# Comparing minibinder edits against a bacterial HTH-like domain-containing protein

The target is a bacterial HTH-like domain-containing protein.

Target sequence: MTENELGKILREMYDNAPAGDKVANVHLFGVKYASILLENDINLKEIINASGLKPSYVTEISNGIKLSKYVILKC

Starting binder: SEAARRLEEALRTDPEGREFLEKAPGLVQMLKIIAVAQESKEAGLAAAEEFFAGDENYEKRVASFKKFELS

Every structure and every change in binding described here is computed rather than measured.

## F68D

Do you expect F68D to push the predicted affinity up or down? Down. Binder F68, in helix 5, rests against target M13, L28 and K32, whereas the mutant cannot be placed on the target with confidence. A short, charged side chain probably suits this greasy patch poorly. The starting design remains the current lead.

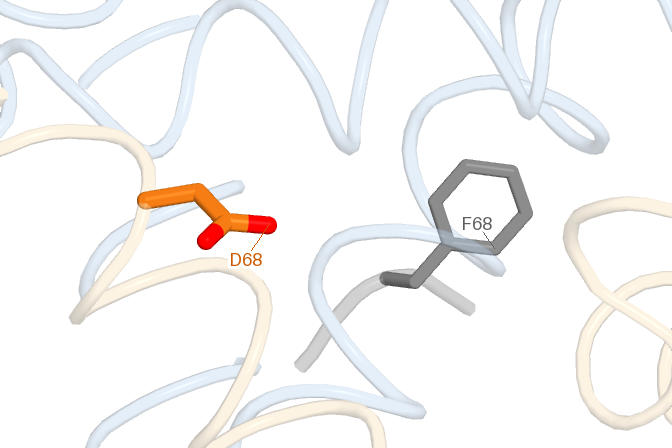
F68D, with the old binder overlaid on the new pose: the old side chain is gray and the new one orange, and no target residue (blue in close-ups) is near enough to draw. Here and below, any dashes link polar atoms that lie close in one sampled model; the text follows the consensus of the predictions, so the two can differ.

## F68L

Would the F68L mutant be a stronger or a weaker candidate for binding? Neither; it is predicted to be about equivalent. Leucine keeps the contact with target L28 and the backbone hydrogen bond to K32, though it no longer reaches M13. A smaller hydrophobic residue seems adequate, but F68 stays.

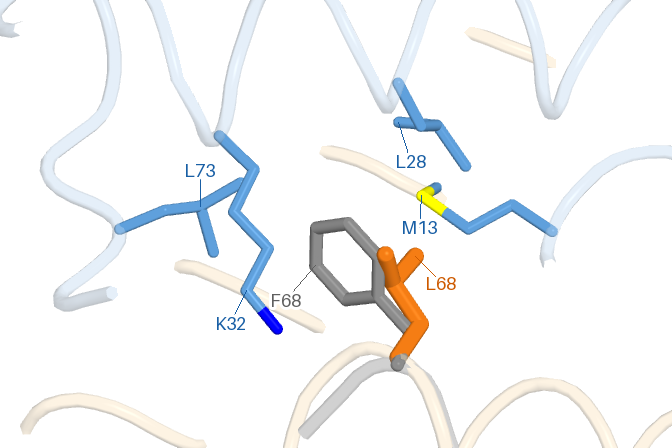
F68L beside target M13, L28, K32 and L73.

## E69F

Any predicted binding penalty from E69F? None; it's a bonus. The glutamate has no steady partner, while phenylalanine lies against target L28 and K32. Covering this nonpolar surface plausibly outweighs the contacts given up, including that of binder F68 with target L28. E69F joins the current lead.

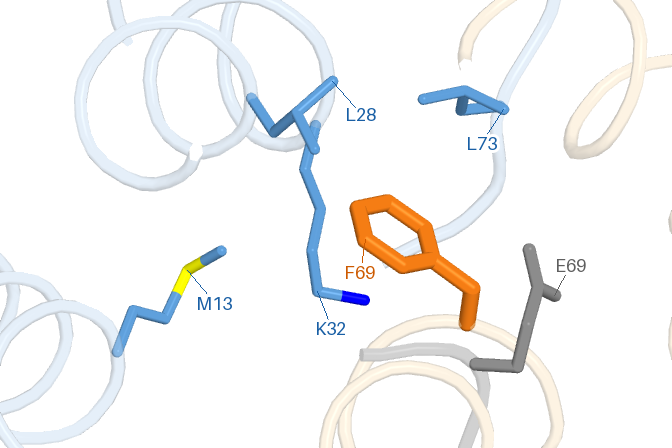
E69F with target M13, L28, K32 and L73.

## R61Y

Is binding lost with R61Y? Yes, predicted binding declines. Both side chains touch target P18 and D21 from helix 5, but arginine's salt bridge to D21 becomes a hydrogen bond with tyrosine. Losing the charge pair may be the cost in this pose. R61 is kept.

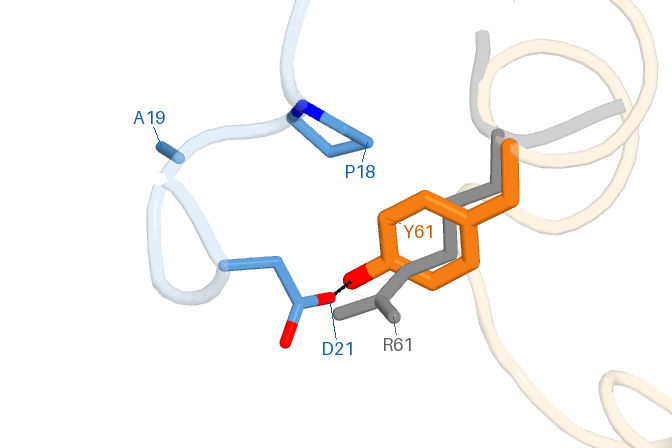
R61Y near target P18, A19 and D21.

## E16L

In your view, does E16L move the computed affinity up or down? Up. Binder E16, in helix 2, touches target K66 and pairs with K69. Leucine trades that salt bridge for packing against target N63, K66 and L67, which suggests that nonpolar contact is worth more here. E16L is carried forward.

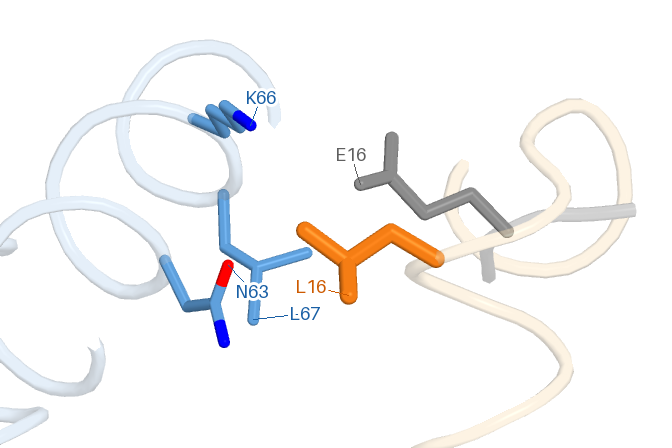
E16L with target N63, K66 and L67, the old binder overlaid on the new pose.

## L31A

Would L31A make a stronger or a weaker candidate? Far weaker, by prediction. Binder L31 reaches from helix 3 to target V31 and V71. Alanine touches only target L67, probably leaving a hydrophobic hollow underfilled. The current lead is unchanged.

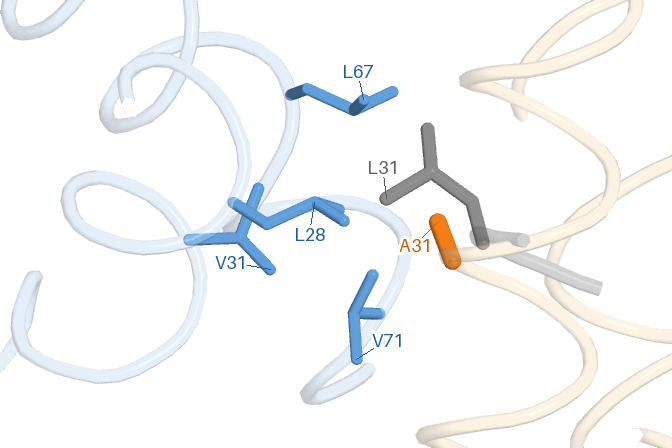
L31A among target L28, V31, L67 and V71.

## L31V

Any binding penalty from L31V? Yes, a penalty is predicted. Valine holds on to target V71 but loses target V31. The loss is milder than with alanine, consistent with a site that rewards nonpolar reach. Leucine stays.

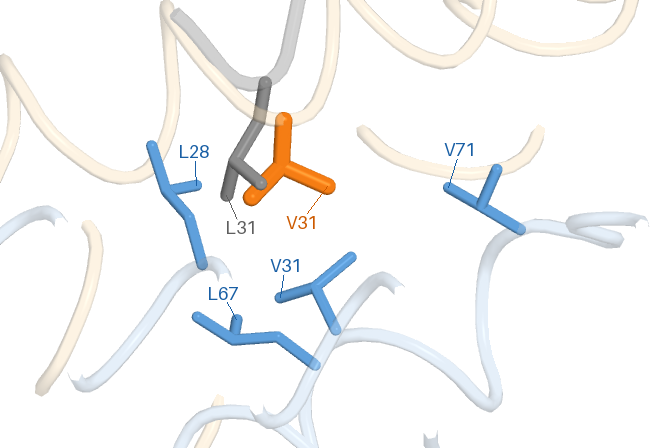
L31V facing target L28, V31, L67 and V71.

## L7F and E39D

Is binding lost with L7F and E39D together? Yes, computed binding declines. In helix 1, binder F7 meets target Y70 and V71 just as leucine does. In helix 3, binder E39 grazes target C75, and aspartate has no lasting contact. These contacts do not explain the decline, and neither edit can be blamed alone. Both are dropped.

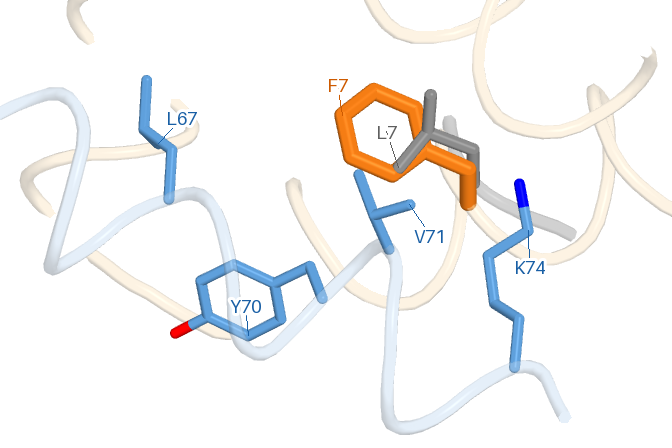
L7F beside target L67, Y70, V71 and K74.

## L27S and E56P

Which way would you say L27S and E56P push the predicted affinity? Up. Binder L27, in helix 3, leans on target H27 and L28; serine sits against A24 and H27 and hydrogen-bonds to the histidine. Binder position 56, in a loop, has no steady contact before or after, although proline could stiffen that loop.

The pose also shifts, with binder D14 gaining a salt bridge to target K69 and binder G17 a backbone hydrogen bond to target Y70. The credit cannot be divided, and both edits enter the current lead.

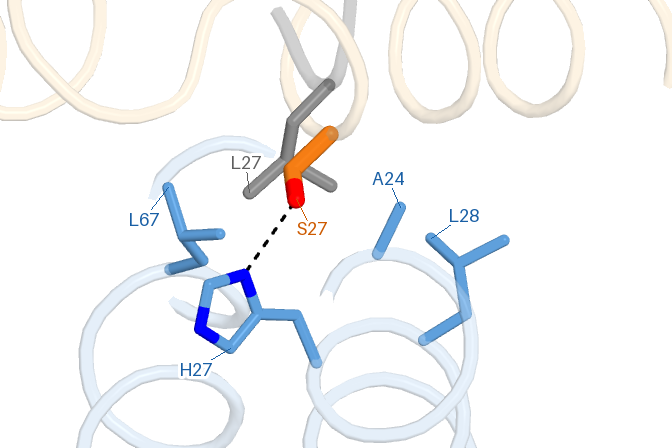
L27S with target A24, H27, L28 and L67.

## L16Y

Would the L16Y mutant be a stronger or a weaker candidate? Weaker, the prediction says. Tyrosine keeps leucine's contact with target K66 and adds a hydrogen bond to N63, but binder F20 comes away from K66. The larger ring may disturb neighbouring packing. L16 remains.

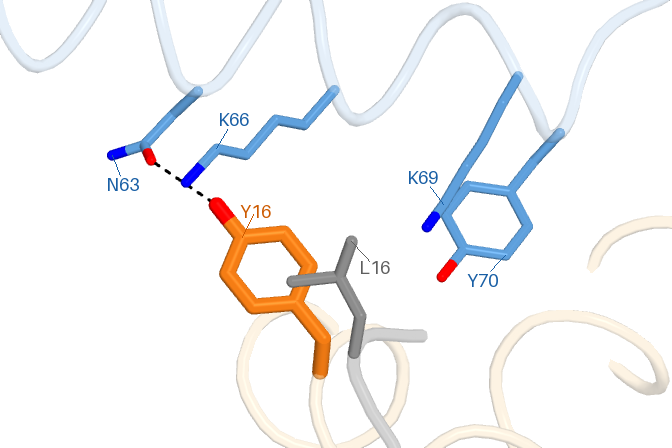
L16Y near target N63, K66, K69 and Y70.

## L31K

Any predicted penalty from L31K? Yes, a large one. Leucine nestles among target V31, L67 and V71, and with lysine no reliable pose emerges. Burying a charge among these nonpolar residues is the likely problem. The edit is set aside.

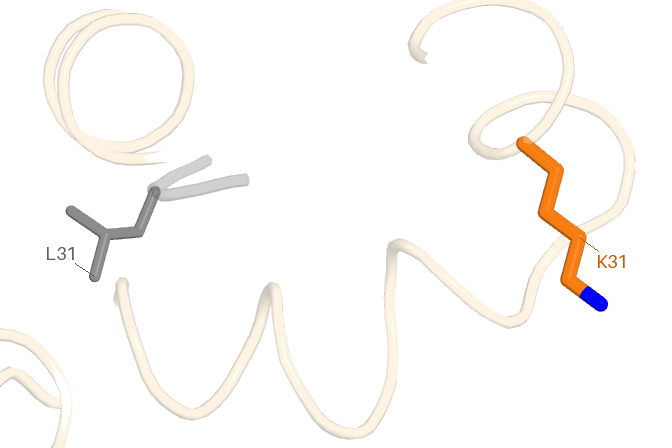
L31K, the old binder overlaid on the new pose, with no target residue near enough to draw.

## S27D

Is binding lost with S27D? Yes, modelled binding declines. Like serine, aspartate touches target A24 and hydrogen-bonds to H27. However, the pose moves, separating binder L31 from target L67 and breaking the bond from binder G17 to target Y70. A hydrogen bond to H27 is apparently not enough, and serine is retained.

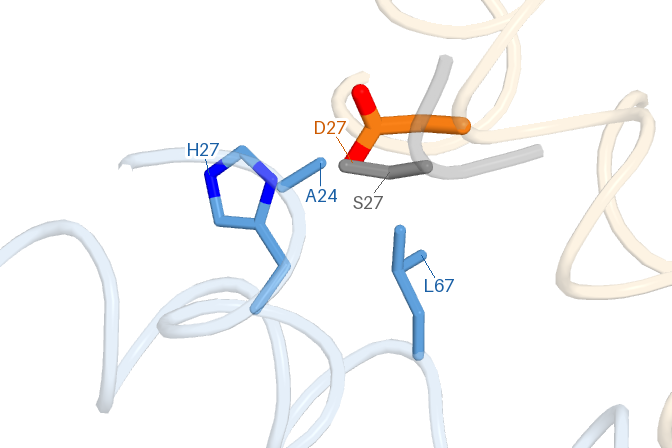
S27D beside target A24, H27 and L67.

## F69I

What is your guess: does F69I send the computed affinity up or down? Sharply down. In the current lead, phenylalanine spans target M13, L28 and K32, while isoleucine reaches only L28. The breadth of the ring seems to matter beyond simple hydrophobicity, so F69 stays.

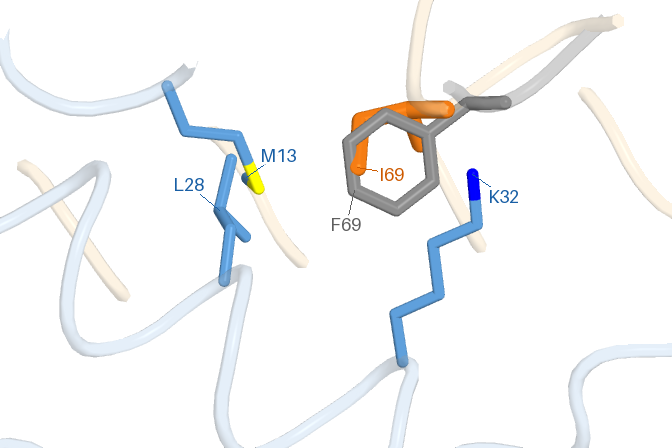
F69I against target M13, L28 and K32.

## K60E

Would K60E give a stronger or a weaker candidate? Weaker, as modelled. Binder K60, in helix 5, touches target N16 and hydrogen-bonds to the backbone of D15. Glutamate contacts target P18 instead, and nearby hydrogen bonds rearrange. A negative charge may be unwelcome near target D15. The current lead keeps lysine.

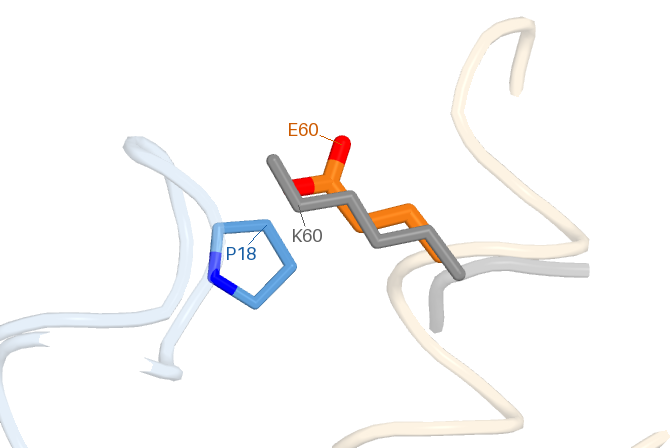
K60E with target P18, the old binder overlaid on the new pose.

## S64D

Any binding penalty from S64D? None is predicted, and no bonus either. Both residues touch target N16 from helix 5, and aspartate adds a hydrogen bond to it. Binder K60 and R61 exchange their bonds to the target backbone for other polar contacts, so gains and losses may cancel. S64 is kept.

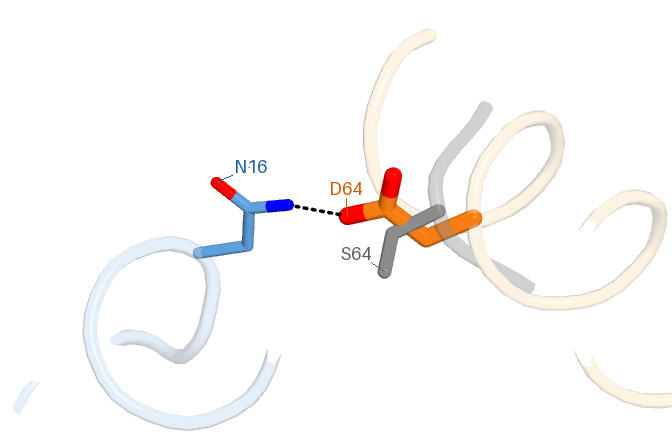
S64D next to target N16.

## S27K

Is binding lost with S27K? Yes, predicted binding falls steeply. Lysine forms a salt bridge with target E60 but gives up serine's hydrogen bond to H27 and contact with A24. Binder D14 and G17 also lose their bonds to target K69 and Y70, respectively. A long, charged side chain probably fits poorly here, and the edit is discarded.

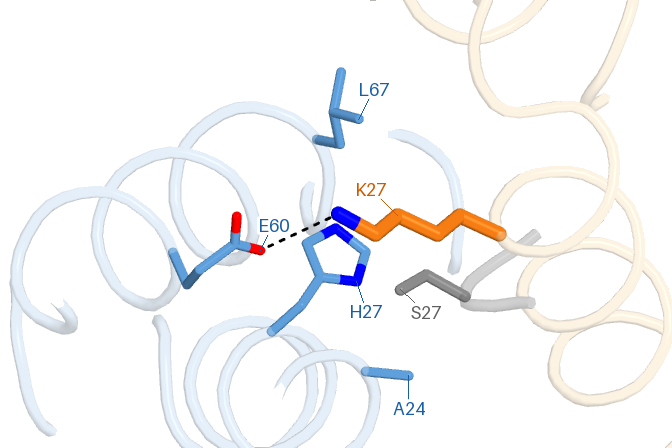
S27K with target A24, H27, E60 and L67.

## R61F

Do you think R61F pushes the predicted affinity up or down? Up. In the current lead, arginine lies along target N16, A17 and P18, with no salt bridge to D21. Phenylalanine keeps a backbone hydrogen bond to N16 and covers A17 and P18, while binder M30 gains contact with target P18 and A24.

A nonpolar ring plausibly suits this alanine and proline surface. R61Y may have fared differently because it removed a salt bridge present in that earlier design, or because of its hydroxyl. R61F is carried forward.

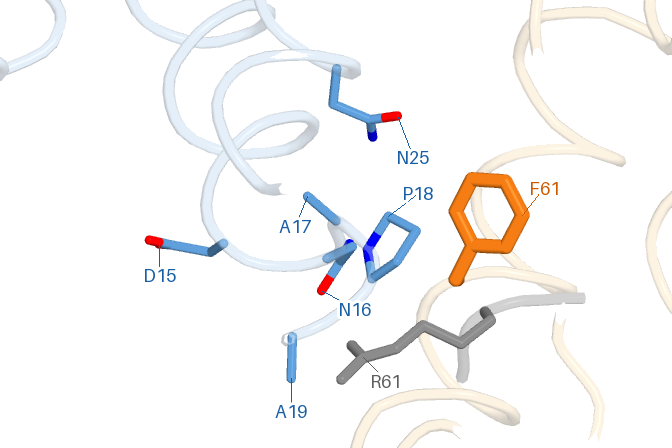
R61F with target D15, N16, A17, P18, A19 and N25.

## K60Q

Would the K60Q mutant be a stronger or a weaker candidate? Neither; the prediction is about the same. Glutamine touches target N16 as lysine does, so the positive charge appears dispensable. The current lead stands.

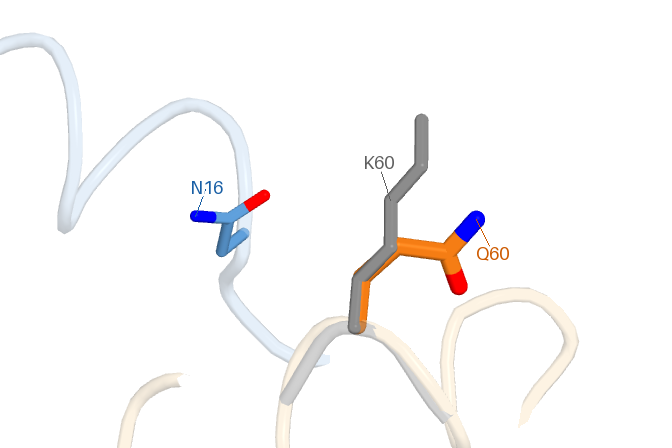
K60Q beside target N16.

## D14H

Any computed binding penalty from D14H? Yes, a penalty. In the loop after binder helix 1, histidine preserves aspartate's packing and hydrogen bond with target Y70 but lacks its salt bridge to K69. That loss probably contributes, along with binder L7 and G17 losing their contacts with target Y70. D14 stays.

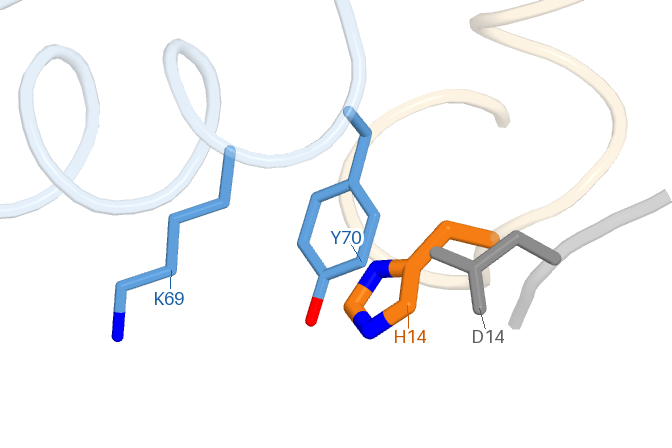
D14H near target K69 and Y70.

## The design with E16L, L27S, E56P, R61F and E69F

The best design overall carries these five edits. It is predicted to bind far better than the start, with a confidently modelled interface.

Final binder: SEAARRLEEALRTDPLGREFLEKAPGSVQMLKIIAVAQESKEAGLAAAEEFFAGDPNYEKFVASFKKFFLS

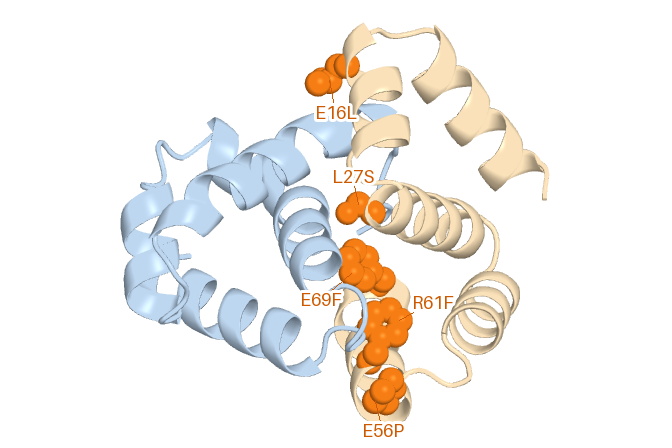
The whole final complex, with the target pale blue, the binder pale orange and the side chains that differ from the start as orange spheres.

## What this target wants from a binder

The predictions favor a well-filled hydrophobic centre. Binder position 31 does best with leucine against target V31, L67 and V71, and position 69 with phenylalanine across target M13, L28 and K32. Binder position 68 accepts phenylalanine or leucine. To either side, the favored residues are binder L16 against target K66 and, in the final pose, binder F61 over target A17 and P18.

Among polar contacts, the predictions favor binder D14 beside target K69 and Y70, and a small, neutral serine at binder position 27 bonding to target H27, although its advantage over leucine is seen only together with E56P. Binder positions 60 and 64 are more forgiving, accepting glutamine and aspartate, respectively.

The binder changes to avoid, by prediction, are shorter side chains or lysine at 31, aspartate at 68, isoleucine at 69, either charge at 27, glutamate at 60, histidine at 14 and tyrosine at 16. Tyrosine at 61 is also unfavorable where it replaces a salt bridge. An added hydrogen bond or salt bridge is not expected to help when it unsettles the contacts around it.